# A nanobody against D,D-heptose 1,7-bisphosphate phosphatase

The target is D,D-heptose 1,7-bisphosphate phosphatase from Oceanospirillales. The site is a patch of helices and loops with a little strand, mixing hydrophobic and acidic side chains. None of these nanobodies has been made or tested; all structures and binding effects are predictions.

Target sequence: MPSAQKLVILDRDGVINQDSDAYVKSLDEWIPYTSSIHAIARLSKAGFTVAVATNQSGISRGYYAIATLEAMHSRLHQLVSQAGGKIAYVAVCPHGPDDNCECRKPKPGLLDEIRHALQLETLEGSWMVGDSLRDLEAGESRGCQPILVRTGKGRLTEAQGKGLENVRVFENLQAFTDWLLSK

Starting nanobody: QVQLVESGGGVVQAGGSLRLSCAASGSTFRNSVLAWYRQAPGNVRRLVAAIPPDGGGANYEDSVRGRFTISRDNAENTVSLQMNSLKPEDTAIYYCNVQTFSRSGPSFWQSWGQGTQVTVSS

Computed backbone of the complex, before any changes:
């Protein structure tokens, strides 16, 4: 049974794969960080459950189809599996900022979906890894320990400084994994 | 469950026009992104045009911008693609696509039509 203390929830863009100001709209544009794939595998091998929570407003904007997103996530699962790891769940919000949904981060709906899928009573004590403030706020609203990585938008987020008083910051997912597994 | 039926395909000379239509049954297009995709022989299915549910601007593949116009009629549950100034490279099977979203959560669904052939002769 997974437990919240052994759960790591990841943002996708800017944490697992290169971010894009023009959206990641096709499998060709989806470029994973090799170090992040290996970090996920290391977390899995150490007994952590890894899940993904991603805002994908390109769906509601019509920039790409659900099938395109599914192809990206199939490749992600394949790469992680080839490295000896597993992603237990991928939660996707297809809405834009004006759609008044409950799932787009910083709202916690994707985290609630992950909790239900993993059959957990709480996310308290889990880890939320992101490159933007909205990731950290979503996690904090459910008792996750916030982690900022400097990949993607992370350096901009760190430079803005707001809301980061007790947030640990790492260069990338691999550096966080090194730290977490050394404790 | 949405069933989609495309119509309006056919053979046309370069420079001509066609209008594709796609009608839905089973549910409304509310909260749906409506799109046309096409698949040329030997290629993957690719986005041609999409129109969001709430009056956001339509999005077009670069090669069709200015020539094609996507429109939706929510009262009739139809989406249309007006194709002007057609070129031989527009020859493909054209597919209607509907992506429907849950109002409150992250769930979404999609449906595809059977496709309609468009052939543009020189």
């Amino acid at each position: 049974m997974p437990s919240a203390q052994k759960l790591v929830i990841l943002d996708r863009d800017g944490v697992i794969n290169q971010d894009s100001d023009a959206y990641v709209k096709s499998l060709d544009e989806w470029i994973p960080y090799t170090s992040s794939i290996h970090a996920i595998a290391r977390l899995s091998k150490a007994g952590f459950t890894v899940a993904v929570a991603t805002n994908q407003s390109g769906i509601s904007r019509g920039y790409y189809a659900i099938a395109t997103l599914e192809a990206m996530h199939s490749r992600l699962h394949q790469l992680v599996s080839q490295a000896g790891g597993k992603i237990a769940y991928v939660a996707v919000c297809p809405h834009g900022p004006d759609d008044n949904c409950e799932c787009r981060k910083p709202k916690p709906g994707l985290l609630d979906e992950i909790r239900h899928a993993l059959q957990l009573e709480t996310l308290e004590g889990s880890w939320m890894v992101g490159d933007s403030l909205r990731d950290l706020e979503a996690g904090e609203s459910r008792g996750c320990q916030p982690i900022l990585v400097r990949t993607g938008k992370g350096r901009l987020t760190e430079a803005q400084g707001k809301g980061l008083e007790n947030v640990r910051v790492f260069e990338n997912l691999q550096a966080f994994t090194d730290w977490l597994l050394s404790k | 469950q949405v069933q989609l039926v495309e119509s309006g395909g056919g053979v046309v000379q370069a420079g001509g026009s066609l209008r594709l239509s796609c009608a839905a049954s089973g549910s409304t297009f509310r909260n749906s992104v409506l799109a046309w995709y096409r698949q040329a022989p030997g290629n993957v299915r690719r986005l041609v045009a999409a129109i969001p549910p709430d009056g956001g601007g339509a999005n077009y593949e670069d090669s069709v911008r200015g020539r094609f116009t996507i429109s939706r009629d929510n009262a009739e549950n139809t989406v249309s693609l007006q194709m002007n100034s057609l070129k031989p490279e527009d020859t493909a099977i054209y597919y209607c696509n509907v992506q429907t979203f849950s109002r409150s959560g992250p769930s979404f669904w999609q449906s595809w039509g059977q496709g309609t052939q468009v052939t543009v002769s020189s």

Numbering is sequential along each chain, with no antibody scheme. Each candidate is compared with the parent, the best design so far.

1. P106V+N59S changes a CDR3 proline and a CDR2 asparagine, whose partners are unknown because the starting nanobody cannot be placed reliably. Introducing the pair lowers predicted affinity. The variant has no clear binding mode either, so contacts cannot explain the loss.

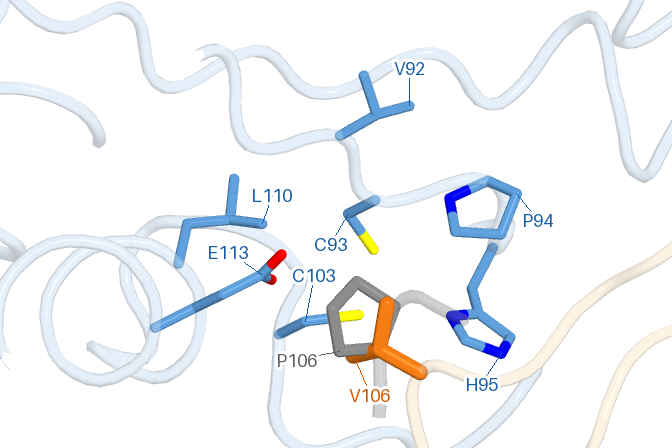
P106V near target Pro94, Cys103 and Glu113, with the old side chain gray, the new one orange and target residues blue. Dashes in these pictures mark polar contacts in a single prediction; the text counts only contacts that most of the models share.

2. Q99N+P106S alters two CDR3 residues, again with no assignable contacts. The modelled interaction gains strength, and this becomes the parent. Binder Asn99 rests against target Ala65 and Ile66, hydrogen-bonding to the Ile66 backbone, while binder Ser106 meets target Cys103 and hydrogen-bonds to Glu113. Short polar side chains plausibly anchor CDR3 at two points, though their contributions cannot be separated.

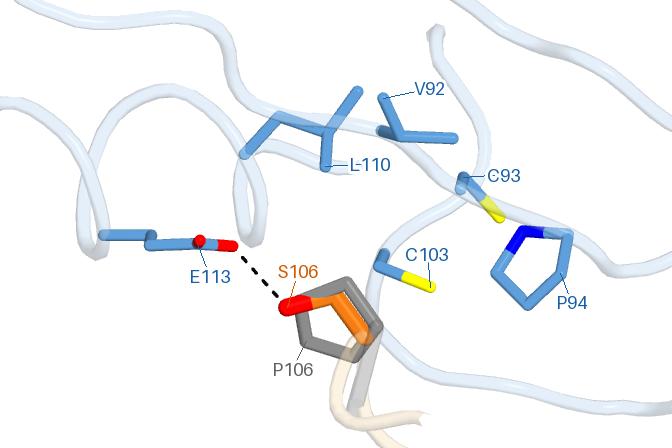
P106S beside target Pro94, Cys103 and Glu113.

3. S104T+Q110D replaces a serine that bonds backbone to backbone with target Glu102, and a glutamine that contacts target Ile66 and hydrogen-bonds to Glu70. With both present, the hold is predicted to tighten, and both carry forward. Binder Thr104 keeps the backbone bond and adds packing against target Glu102. Binder Asp110 stays on target Ile66 and bonds to the Ala67 backbone, despite the like charge of nearby Glu70. Binder Tyr37 and Asn59 also change their contacts, so the gain may be distributed.

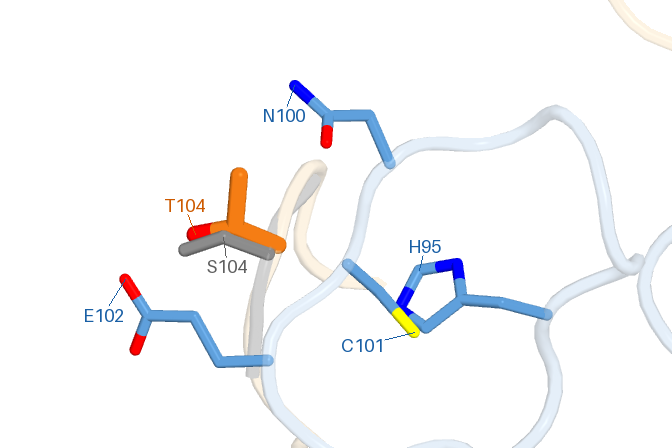
S104T beside target His95, Cys101 and Glu102.

4. W109Y changes a CDR3 tryptophan that only grazes target Ile66. Introducing it sharply lowers predicted affinity. Tyrosine makes the same marginal contact, but losses elsewhere include the salt bridge from binder Arg46 to target Asp28. The larger ring may support the loop's shape.

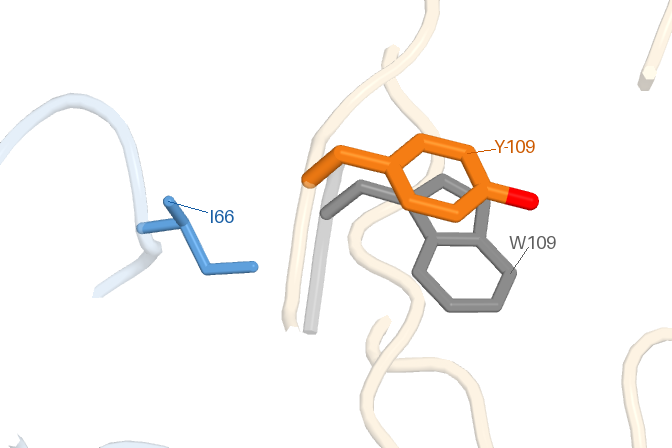
W109Y beside target Ile66.

5. N99H+F108Y replaces the asparagine bonded to target Ile66 and a CDR3 phenylalanine lying against target Ile66, Leu69, Val92 and Pro94. The computed interaction is weaker than the parent's. Binder His99 bonds to the target's Ile59 backbone instead, and binder Tyr108 loses target Leu69. Either the redirected bond or a hydroxyl in a hydrophobic patch could be responsible.

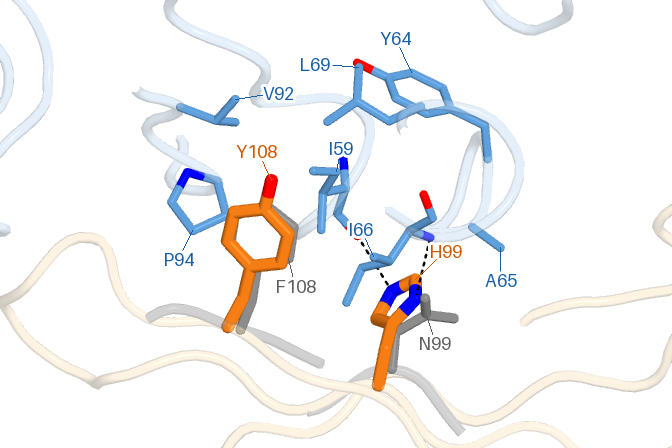
N99H+F108Y among target Ile59, Ile66, Leu69, Val92 and Pro94.

6. N99G+T104S removes that same asparagine side chain and reverts the threonine on target Glu102. With these mutations, the hold is expected to loosen. Binder Ser104 retains the threonine's contacts, whereas Gly99 loses its hydrogen bond and scarcely reaches target Ile66, making it the likelier cause.

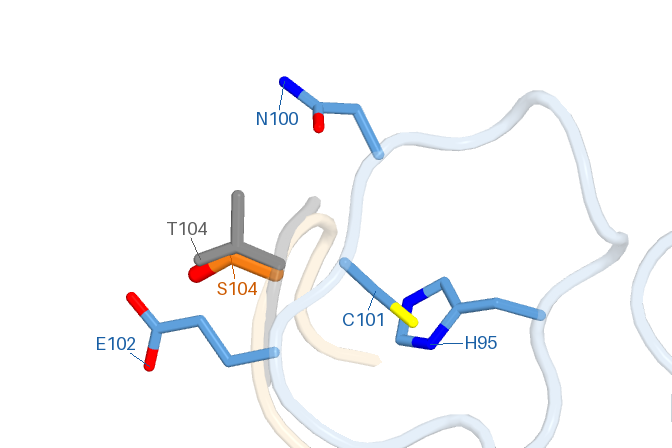
T104S beside target His95, Cys101 and Glu102.

7. R103L+S106D changes a CDR3 arginine that skims target His95, Asp99 and Cys101, and the serine bonded to target Glu113. Introducing them greatly lowers predicted affinity. The nanobody no longer docks convincingly. Removing a positive charge and adding a negative one probably suits this acidic region poorly.

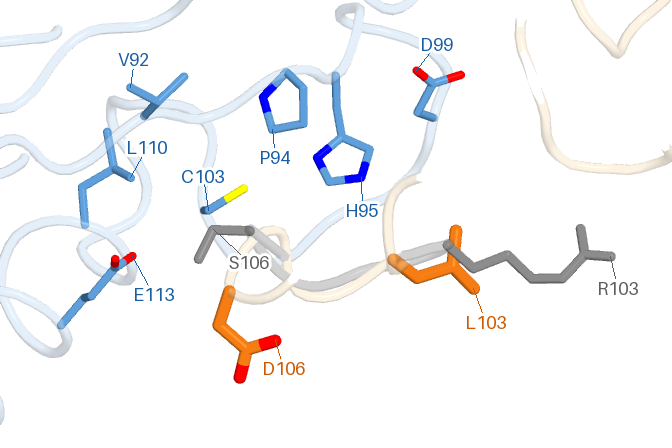
R103L+S106D near target His95, Asp99, Cys103 and Glu113.

8. N97F+T100E replaces CDR3 residues that lightly brush target Ala65 and Ile66, respectively. The modelled interaction loses much of its strength. No reliable placement remains to explain why, though the added bulk or charge might disturb the loop.

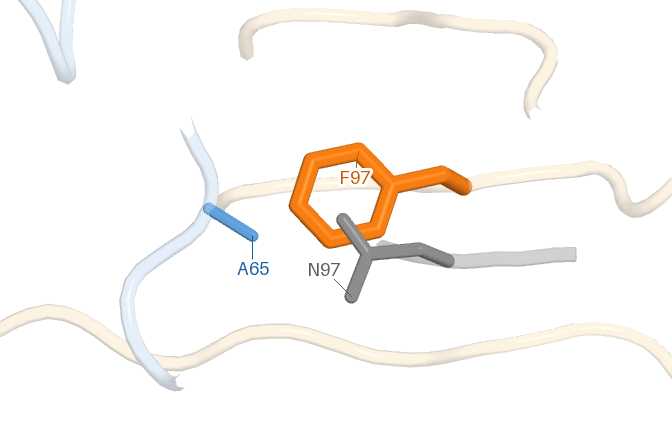
N97F beside target Ala65.

9. T100L+R103Y alters the threonine near target Ile66 and the arginine near target Asp99, both marginal contacts. With this pair, the predicted hold loosens greatly. The binding mode becomes uncertain, perhaps because these residues contribute through loop conformation or longer-range charge attraction.

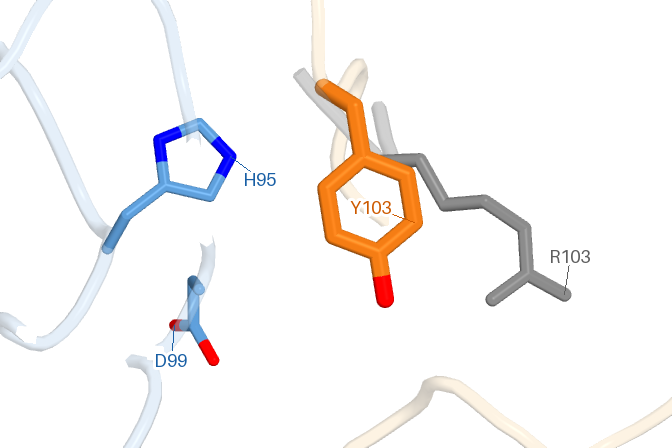
R103Y beside target His95 and Asp99.

10. A50P+S106Y changes a CDR2 alanine resting on target Gly62 and the serine contacting target Cys103 and Glu113. Introducing both cuts computed affinity steeply. New contacts cannot be assigned, but proline could distort the binder's backbone, and tyrosine may be too large for the serine's place.

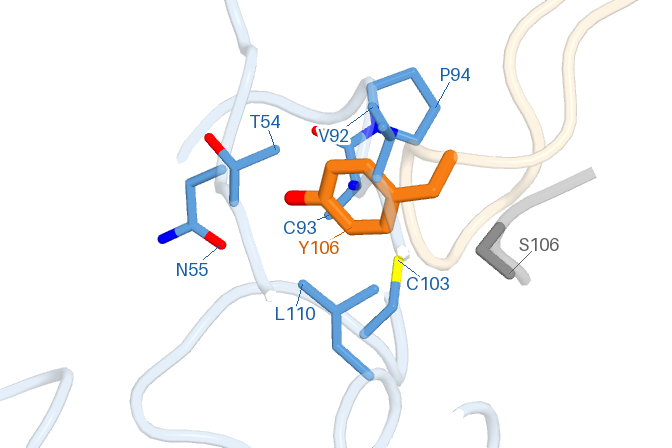
S106Y overlaid on the parent's pose, near target Val92, Cys103 and Leu110.

11. F101K replaces a CDR3 phenylalanine set against target Ser60 and His95. The predicted interaction is far weaker than the parent's. No dependable complex emerges from this single change, suggesting that the ring's packing matters more than any attraction lysine offers to nearby acids.

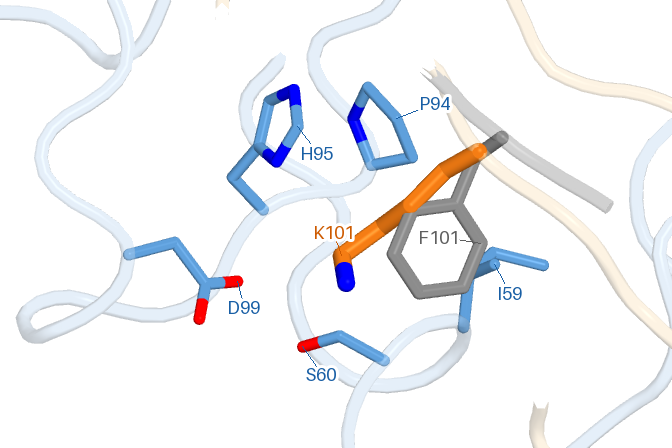
F101K among target Ser60, Pro94, His95 and Asp99.

12. T100V+T104S changes the threonines that graze target Ile66 and bond to target Glu102. With both mutations, the hold is expected to loosen greatly. Binder Val100 remains peripheral, while Ser104 loses its backbone bond. Serine makes that bond in other designs, so the valine may be shifting the loop.

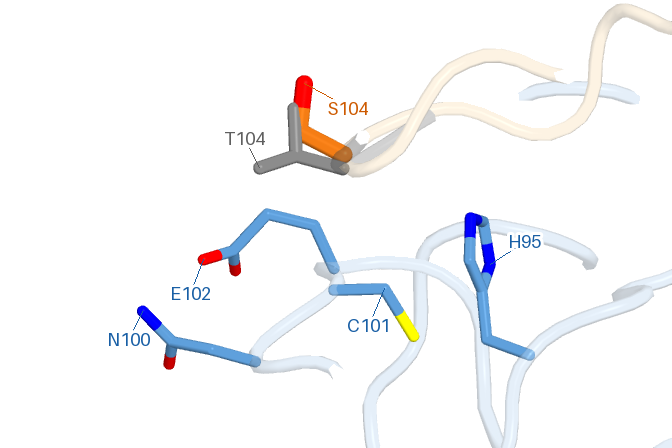
T104S near target His95, Asn100 and Glu102.

13. F108M replaces the phenylalanine on target Ile66, Leu69, Val92 and Pro94. Introducing it greatly raises predicted affinity, and this becomes the parent. Methionine trades target Leu69 for Ile59 and keeps the other partners. Its flexible, nonpolar chain probably fits this hydrophobic patch better than a rigid ring.

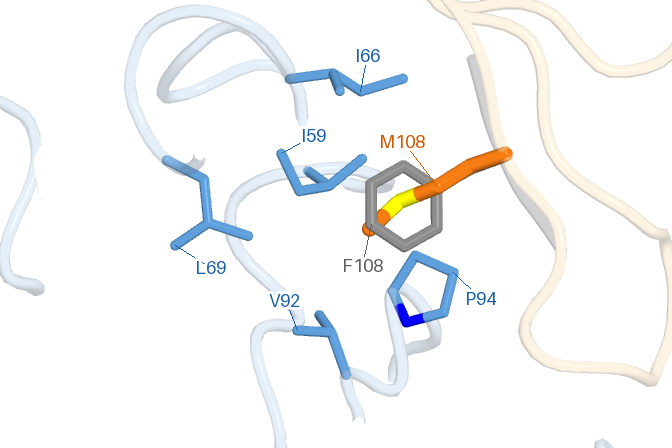
F108M among target Ile59, Ile66, Leu69, Val92 and Pro94.

14. D110L replaces the CDR3 aspartate that touches target Ile66 close to Glu70. The modelled interaction weakens sharply. The leucine contacts target Ile66 and Ala67, but binder Tyr37 switches its hydrogen bond from target Ala65 to Thr68, and binder Thr104 loses packing on target Glu102. These shifts may outweigh any relief of charge repulsion.

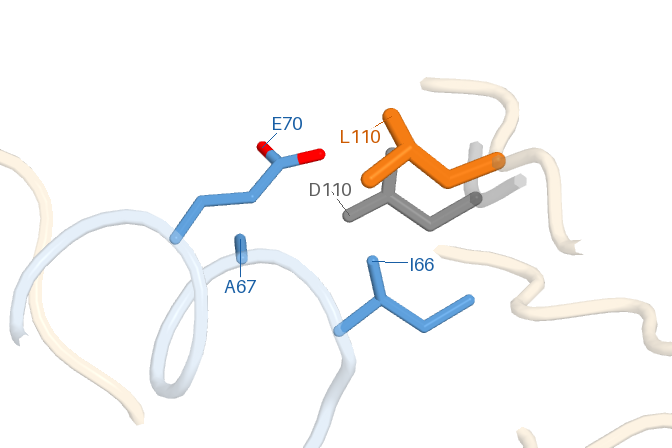
D110L beside target Ile66, Ala67 and Glu70.

15. N99D+G105N changes the asparagine bonded to target Ile66 and a CDR3 glycine whose backbone bonds to target His95. With both present, the predicted hold is far looser. The nanobody cannot be positioned with confidence. Burying a charge or restricting the glycine's backbone could each be costly.

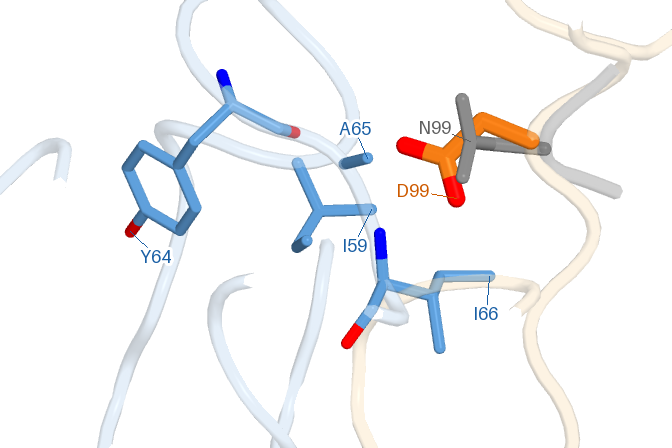
N99D overlaid on the parent's pose, near target Ile59, Ala65 and Ile66.

16. A50Q lengthens the CDR2 side chain on target Gly62. Introducing it strongly lowers predicted affinity. Glutamine adds a hydrogen bond to that glycine's backbone, but binder Tyr37, Asn59 and Trp112 lose packing against target Ala65, Tyr63 and Ala67, respectively. The extra length probably props the surfaces apart.

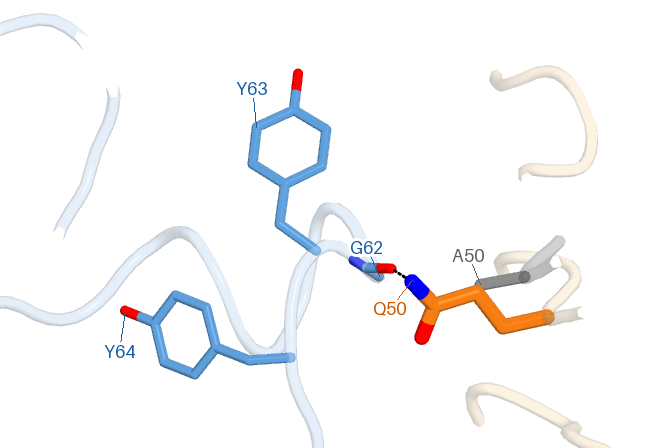
A50Q beside target Gly62, Tyr63 and Tyr64.

The best design is candidate 13, carrying Q99N+S104T+P106S+F108M+Q110D. It has a confidently modelled interface and is predicted to bind far better than the starting nanobody.

Final sequence: QVQLVESGGGVVQAGGSLRLSCAASGSTFRNSVLAWYRQAPGNVRRLVAAIPPDGGGANYEDSVRGRFTISRDNAENTVSLQMNSLKPEDTAIYYCNVNTFSRTGSSMWDSWGQGTQVTVSS

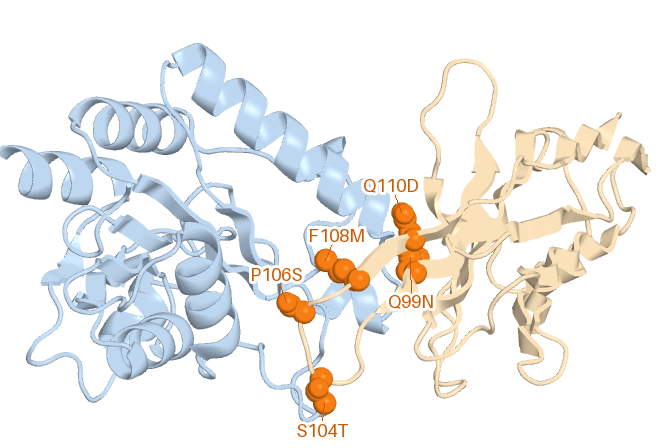
The final complex, with the target pale blue, the binder pale orange and side chains that differ from the start as orange spheres.

Against this target, the predictions favor an interface carried by CDR3. They prefer flexible, hydrophobic methionine at binder position 108, against target Ile59, Ile66, Val92 and Pro94, and an aromatic ring at 101, against target Ser60, Pro94 and His95. Around these, they favor small, neutral hydrogen-bonding residues: binder Asn99 on the target's Ile66 backbone, Ser106 on target Glu113, and the Thr104 and Gly105 backbones on target Glu102 and His95. Those preferences rest on paired mutations and are less certain. Framework Tyr37, Arg46 and Trp112 add supporting contacts.

The predictions also favor keeping the binder's small Ala50, its Trp109 despite little direct contact, and Asp110 over leucine. They argue against bulk at 50 and lysine at 101 and, more tentatively, against acids at 99 or 106, a large ring at 106, or replacing Thr100 or Arg103.